# Shaping a minibinder against a phage head-tail adaptor

The target is a phage head-tail adaptor, or possibly one domain of it: MKNSKTSDMRHKVDIYEQIDVEEDDEIKTKWRYCFSIWCSIISIFREFLEYKQLAGDTLRNRLVFETHYRDDVTTRNRLVYEGKMYSISIAGDTSGKHDRIRIIAEDIEDAGA

The starting binder has 63 residues in three helices: QLPEVYYYIERFKRTMKPKDFLKALMILEKMPESEDTRRALVEMSQAIKAAIKAKRAENEANQ

Predicted starting complex, target first:
Amino acid sequence: MKNSKTSDMRHKVDIYEQIDVEEDDEIKTKWRYCFSIWCSIISIFREFLEYKQLAGDTLRNRLVFETHYRDDVTTRNRLVYEGKMYSISIAGDTSGKHDRIRIIAEDIEDAGA
Amino acid sequence: QLPEVYYYIERFKRTMKPKDFLKALMILEKMPESEDTRRALVEMSQAIKAAIKAKRAENEANQ
Repeated sequence: MKNSKTSDMRHKVDIYEQIDVEEDDEIKTKWRYCFSIWCSIISIFREFLEYKQLAGDTLRNRLVFETHYRDDVTTRNRLVYEGKMYSISIAGDTSGKHDRIRIIAEDIEDAGA
Repeated sequence: QLPEVYYYIERFKRTMKPKDFLKALMILEKMPESEDTRRALVEMSQAIKAAIKAKRAENEANQ
């Protein structure tokens, strides 16, 4: 059964891919925008983020997005949501029904390359 | 698995520390969907909402 509603999938998430570019005889890793998707956020993670703010906690942010089934988002991608870039630790169909996928996103703790 | 989730839920209720809630979440998100995991999520939602209310009241008292 489809349990997503248009009002629930109102969070825009930008999907990025890794590319290698050559600069001055060096190969540098960059992140290039691919496409955007409309997602819902599993509500308990929003409540946890609110609580972390109230408690002054510095734990990395973790979000779980849901969207319609697709197979072009993987753990090799990154995503940007509300101006923050996240790594993707899990992306896939958790039910096996090909109606939705979950994307588990974690803050990038190190702002390195 | 599920008993470990409830352990961290109960620990969070006592400690009010975000890390305890996160531990329960991380265990639960790796489990297959079931009636049992839905029940645990309901209890977690109730616990975090109560903690948010309590923390807001504490912060206002400290103004």

The site includes a helical stretch of the target, where Ile44, Phe45, Phe48, Tyr51 and Leu54 offer a greasy surface alongside the acidic Glu47 and Glu50. Nearby strands carry Arg62, Val64, Ile90, Arg102 and Glu106, and loops supply Ile42 and Thr94.

All structures and outcomes here are computed predictions that no measurement has verified. Each step mutates the best design so far, called the parent sequence.

## The target's aromatic face

Step 1 mutates the binder's leucine 22 to tryptophan and alanine 51 to leucine. These rest on target Phe48 and Tyr51, respectively. In this variant, predicted recognition of the target is about equal to that of the parent sequence, which stays. Trp22 reaches further, to target Phe45 and Arg62, but the binder's Glu29 and Lys55 lose contacts, so gains and losses may cancel.

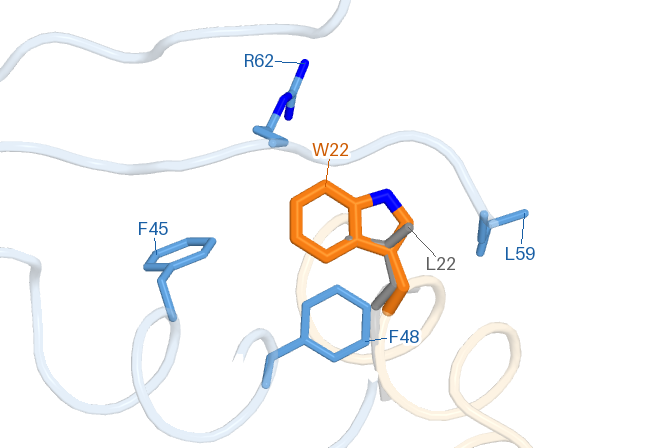
Leucine 22 to tryptophan near target Phe45, Phe48 and Arg62, with the old side chain gray, the new one orange and target residues blue. Each close-up shows one of several predicted models, with close polar atoms joined by dashes; the text follows the consensus of the predictions, so the two can differ.

Step 2 changes methionine 16 to glycine and isoleucine 52 to methionine. Met16 makes a backbone hydrogen bond to target Tyr51, while Ile52 touches target Glu47, Glu50, Tyr51 and Leu54. The resulting complex is likely about as tight as before, and neither mutation is kept. Gly16 preserves the hydrogen bond, which needs no side chain, and Met52 covers similar ground, apart from target Glu47.

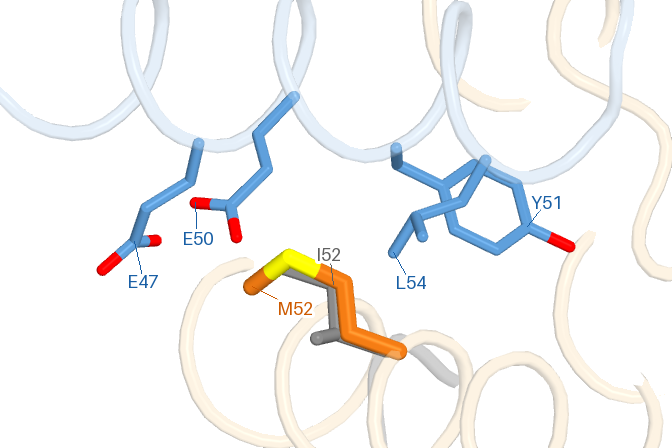
Isoleucine 52 to methionine beside target Glu47, Glu50, Tyr51 and Leu54.

Step 3 changes phenylalanine 12 to lysine and leucine 25 to methionine. Phe12 lies against target Tyr51, and Leu25 against target Ile44, Phe45 and Phe48. In silico, the pair should lower affinity, and it is dropped. No reliable bound arrangement emerges. A charge in place of an aromatic ring may suit this greasy face poorly, though either mutation could be responsible.

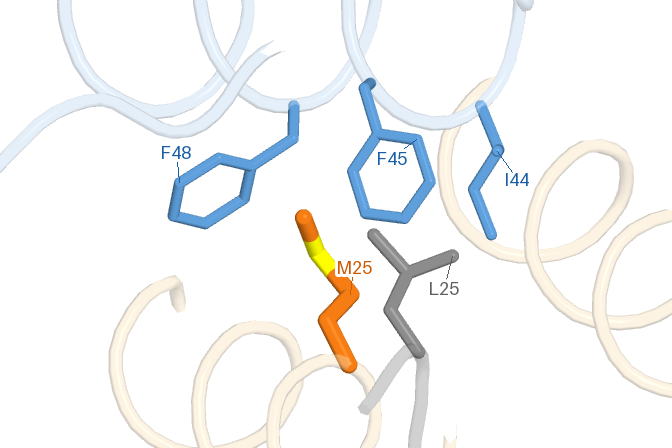
Leucine 25 to methionine with target Ile44, Phe45 and Phe48.

## Where binder helix 2 meets the strands

Step 4 changes glutamate 29 to methionine and serine 45 to methionine. Glu29, in helix 2, forms a salt bridge with target Arg62, while Ser45, in helix 3, only grazes target Ile44 and Glu47. Compared with the parent sequence, the pair produces far tighter predicted binding, and both are carried forward.

Met29 settles against target Ile42, Val64 and Arg102, and Met45 against target Ser43, Ile44 and Glu47. The binder's Lys30 and Glu33 also gain contacts, with target Ile90 and Thr94 respectively. Long, flexible, nonpolar side chains probably fill space that their predecessors leave open.

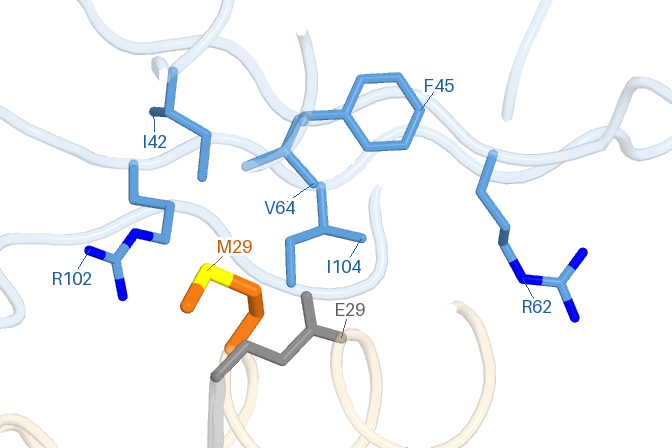
Glutamate 29 to methionine among target Ile42, Arg62, Val64 and Arg102.

Step 5 changes methionine 16 to glutamine, at the backbone bond to target Tyr51, and methionine 29 to glutamate, at the patch around target Val64. This variant's modelled binding is far weaker than that of the parent sequence, which stands. The backbone bond survives, and Glu29 regains target Arg62 but leaves the patch. Since position 16 tolerates glycine in step 2, losing Met29 is the likelier cause.

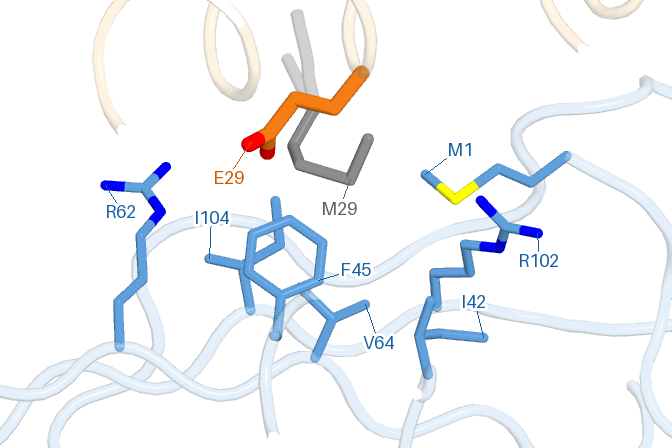
Methionine 29 to glutamate with target Ile42, Arg62, Val64 and Arg102.

Step 6 changes lysine 30 to histidine and lysine 55 to histidine. Lys30 touches target Ile90 and pairs with Glu106, while Lys55 lies along target Tyr51, Leu54 and Ala55. Predicted recognition roughly matches that of the parent sequence, so the lysines stay. The histidines retain only target Ile90 and Leu54, suggesting that the lysines' other contacts, salt bridge included, add little.

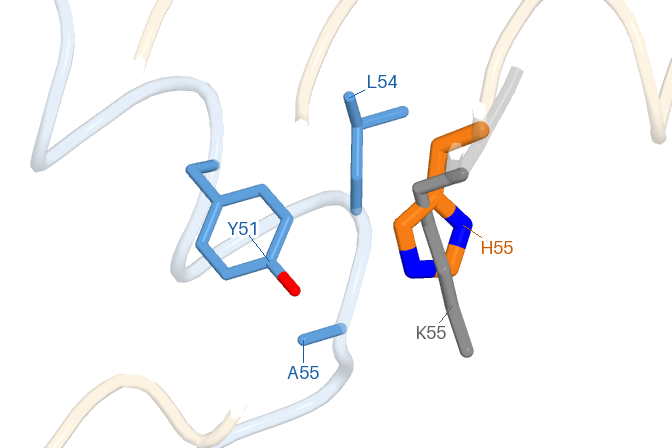
Lysine 55 to histidine near target Tyr51, Leu54 and Ala55.

Step 7 changes methionine 29 to glutamate and lysine 30 to glutamate, replacing neighbors that cover target Val64 and Ile90. The complex is likely far looser, and the variant is set aside. Glu29 touches target Phe45, Glu30 finds no lasting partner, and the binder's Glu33 loses contacts with target Thr94. Lost nonpolar packing probably hurts, and target Glu106 may repel the new Glu30.

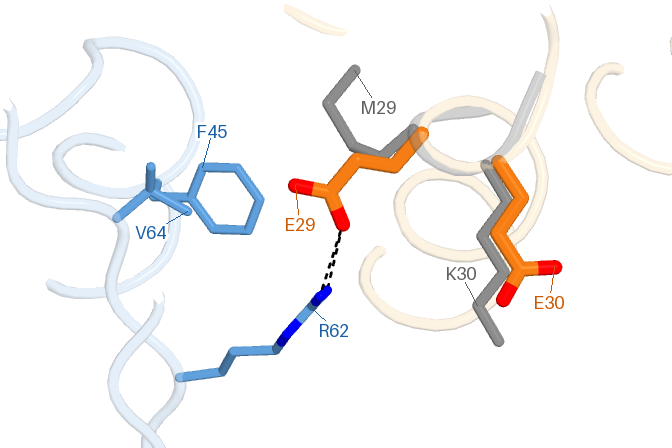
Methionine 29 to glutamate and lysine 30 to glutamate near target Phe45, Arg62 and Val64, with the old binder laid onto the new pose.

## Binder helix 3 and the target's helical stretch

Step 8 changes isoleucine 48 to tyrosine and lysine 55 to valine. Ile48 sits against target Glu47, Phe48 and Tyr51, and Lys55 against target Tyr51, Leu54 and Ala55. In silico, these mutations should sharply lower affinity, and neither is kept. The binder cannot be placed with confidence. With position 55 accepting histidine earlier, crowding by the tyrosine ring is a plausible but unproven cause.

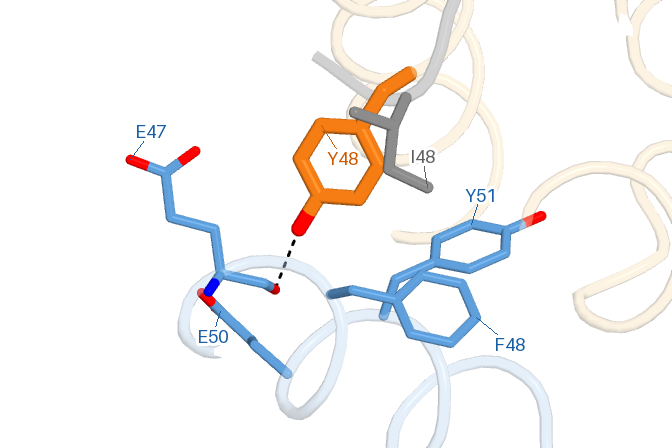
Isoleucine 48 to tyrosine beside target Glu47, Phe48 and Tyr51.

Step 9 changes proline 18 to aspartate and isoleucine 48 to threonine. Both original residues touch target Phe48 and Tyr51, and Pro18, in helix 2, also meets target Ala55 and Asp57. The pair produces far looser computed binding and is dropped. The bound geometry is uncertain, but both mutations bring polar groups to aromatic rings, and Asp18 could repel target Asp57.

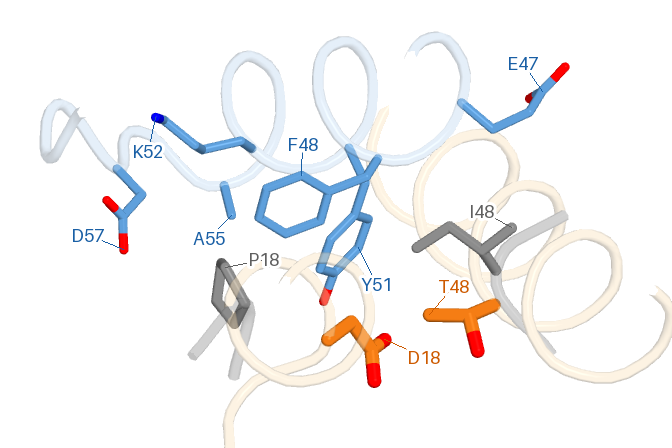
Proline 18 to aspartate and isoleucine 48 to threonine, laid onto the parent's pose near target Phe48, Tyr51 and Asp57.

Step 10 changes leucine 41 to glutamate and isoleucine 48 to valine. Leu41 leans on target Ile44, and Ile48 on target Glu47, Phe48 and Tyr51. This variant's predicted binding is stronger, making it the new parent sequence. Glu41 only brushes target Ile44, Val48 gives up target Phe48, and the binder's Leu22 picks up target Leu59. Valine keeps position 48 compact and nonpolar, but the contacts do not readily explain the gain.

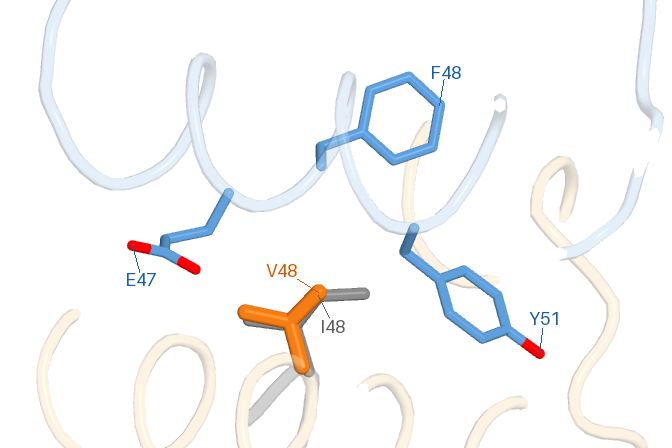
Isoleucine 48 to valine with target Glu47, Phe48 and Tyr51.

## Around the target's strands and loops

Step 11 changes methionine 29 to tyrosine and alanine 51 to tryptophan. Met29 fills the patch around target Val64 and makes a backbone hydrogen bond to target Arg102, while Ala51 touches target Tyr51. Predicted recognition is far poorer, so the parent sequence stays. Trp51 adds target Leu54 and Ala55, but Tyr29 trades the patch for target Phe45. A rigid ring may not fit where methionine can bend.

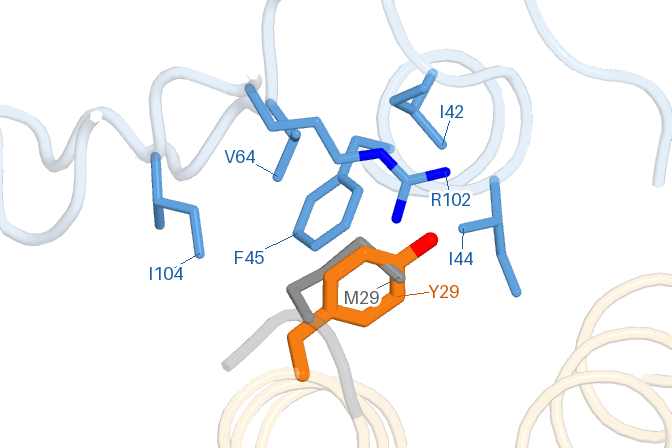
Methionine 29 to tyrosine among target Ile42, Phe45, Val64 and Arg102.

Step 12 changes proline 32 to methionine and lysine 49 to arginine. Pro32, in a binder loop, hardly reaches target Thr94, and Lys49 rests on target Glu47. The complex is likely tighter, and both mutations join the parent sequence. Met32 lies against target Thr94 and Glu41 reaches target Met1, while Arg49 only skims target Glu47. Better loop packing may be the reason, though neither mutation is tested alone.

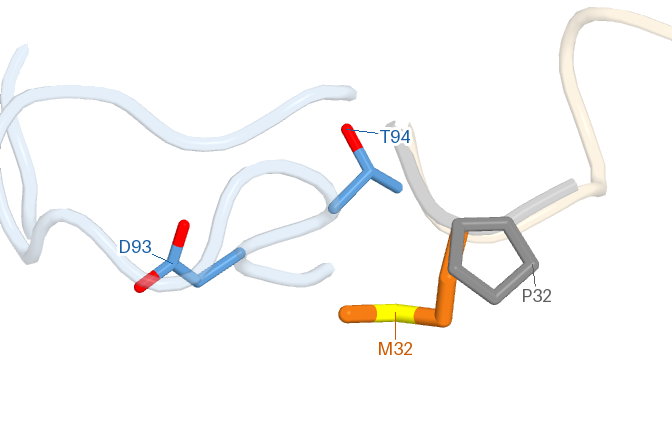
Proline 32 to methionine beside target Asp93 and Thr94.

Step 13 changes methionine 29 to threonine, at the patch around target Val64, and glutamate 41 to leucine, beside target Met1. In silico, affinity should fall steeply, and the pair is discarded. Leu41 returns to target Ile44, while Thr29 touches only target Phe45. Threonine is probably too short for the patch, and undoing part of step 10 may also cost something.

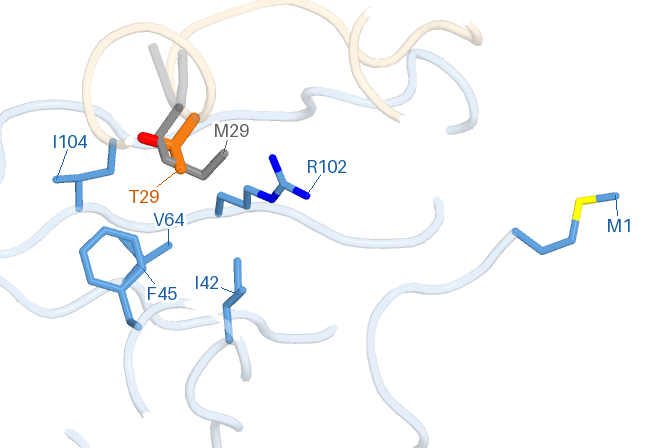
Methionine 29 to threonine with target Ile42, Phe45, Val64 and Arg102.

## Binder helix 3 and the loop before it

Step 14 changes glutamate 41 to asparagine and methionine 44 to aspartate. Glu41 contacts target Met1, and Met44 lightly touches target Ile44. The pair produces much looser predicted binding and is not kept. There is no dependable bound structure to explain why, but both new residues are poor helix formers and might unsettle helix 3.

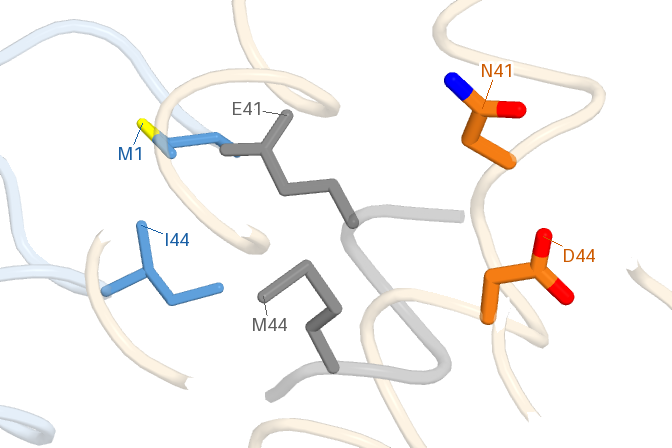
Glutamate 41 to asparagine and methionine 44 to aspartate, laid onto the parent's pose near target Met1 and Ile44.

Step 15 changes lysine 30 to methionine and glutamate 33 to alanine. Lys30 meets target Ile90 and Glu106. Glu33 lies against target Thr94 and Ser95, hydrogen bonds to the threonine and forms a salt bridge with target Arg102. This variant's expected binding is far weaker, leaving the parent sequence unchanged.

Met30 still touches target Ile90, but Ala33 keeps only a backbone bond to target Thr94, and Met29 loses part of its hold. Since position 30 gives up its salt bridge cheaply in step 6, the missing Glu33 side chain is the stronger suspect.

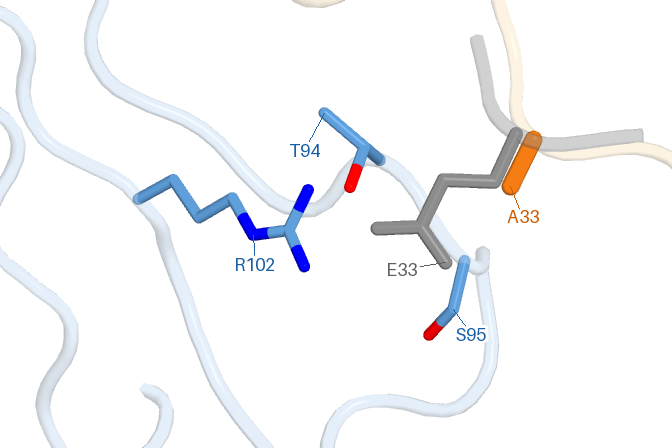
Glutamate 33 to alanine near target Thr94, Ser95 and Arg102.

Step 16 changes valine 48 to asparagine and isoleucine 52 to valine. Both original residues touch target Glu47 and Tyr51, and Ile52 also reaches target Glu50 and Leu54. The complex is likely far looser, and neither mutation is kept. The binder's placement is unresolved, but added polarity and a shorter side chain could both weaken packing around target Tyr51.

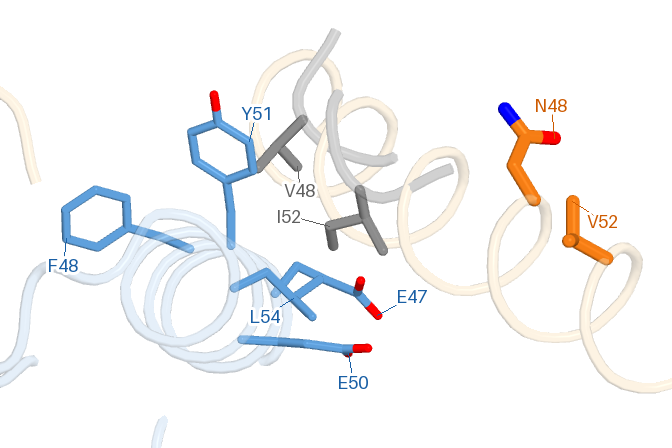
Valine 48 to asparagine and isoleucine 52 to valine, laid onto the parent's pose near target Glu47, Tyr51 and Leu54.

## What the target wants from a binder

The best design in the series comes from step 12 and is predicted to bind far better than the start. It carries Met29, Met32, Glu41, Met45, Val48 and Arg49: QLPEVYYYIERFKRTMKPKDFLKALMILMKMMESEDTRRAEVEMMQAVRAAIKAKRAENEANQ

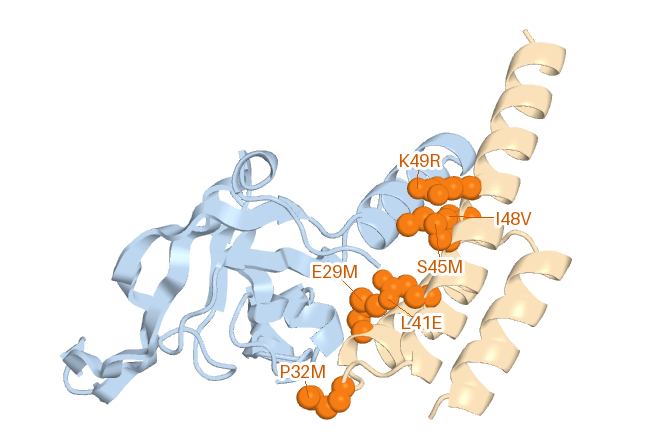
The whole complex, with the target pale blue, the binder pale orange and side chains that differ from the start as orange spheres.

The predictions favor a flexible, nonpolar methionine at binder position 29, against target Ile42, Val64 and Arg102. Every variant replacing it with glutamate, tyrosine or threonine fares far worse, although each carries a second mutation. Nearby, they favor Glu33 for polar contacts with target Thr94 and Arg102. The binder's Met32 and Met45 add packing, though their individual contributions are unknown, as are those of Glu41 and Arg49.

On the target's aromatic face, the predictions favor nonpolar cover, supplied by binder Phe12, Pro18, Phe21, Leu22, Leu25 and Ile52, with a compact valine or isoleucine at 48. Binder positions 16, 22, 30, 51, 52 and 55 show some tolerance. The paired mutations suggest avoiding bulky or polar side chains at 48, acids at 18, 30 and 44, and any trade of Met29's packing for a salt bridge.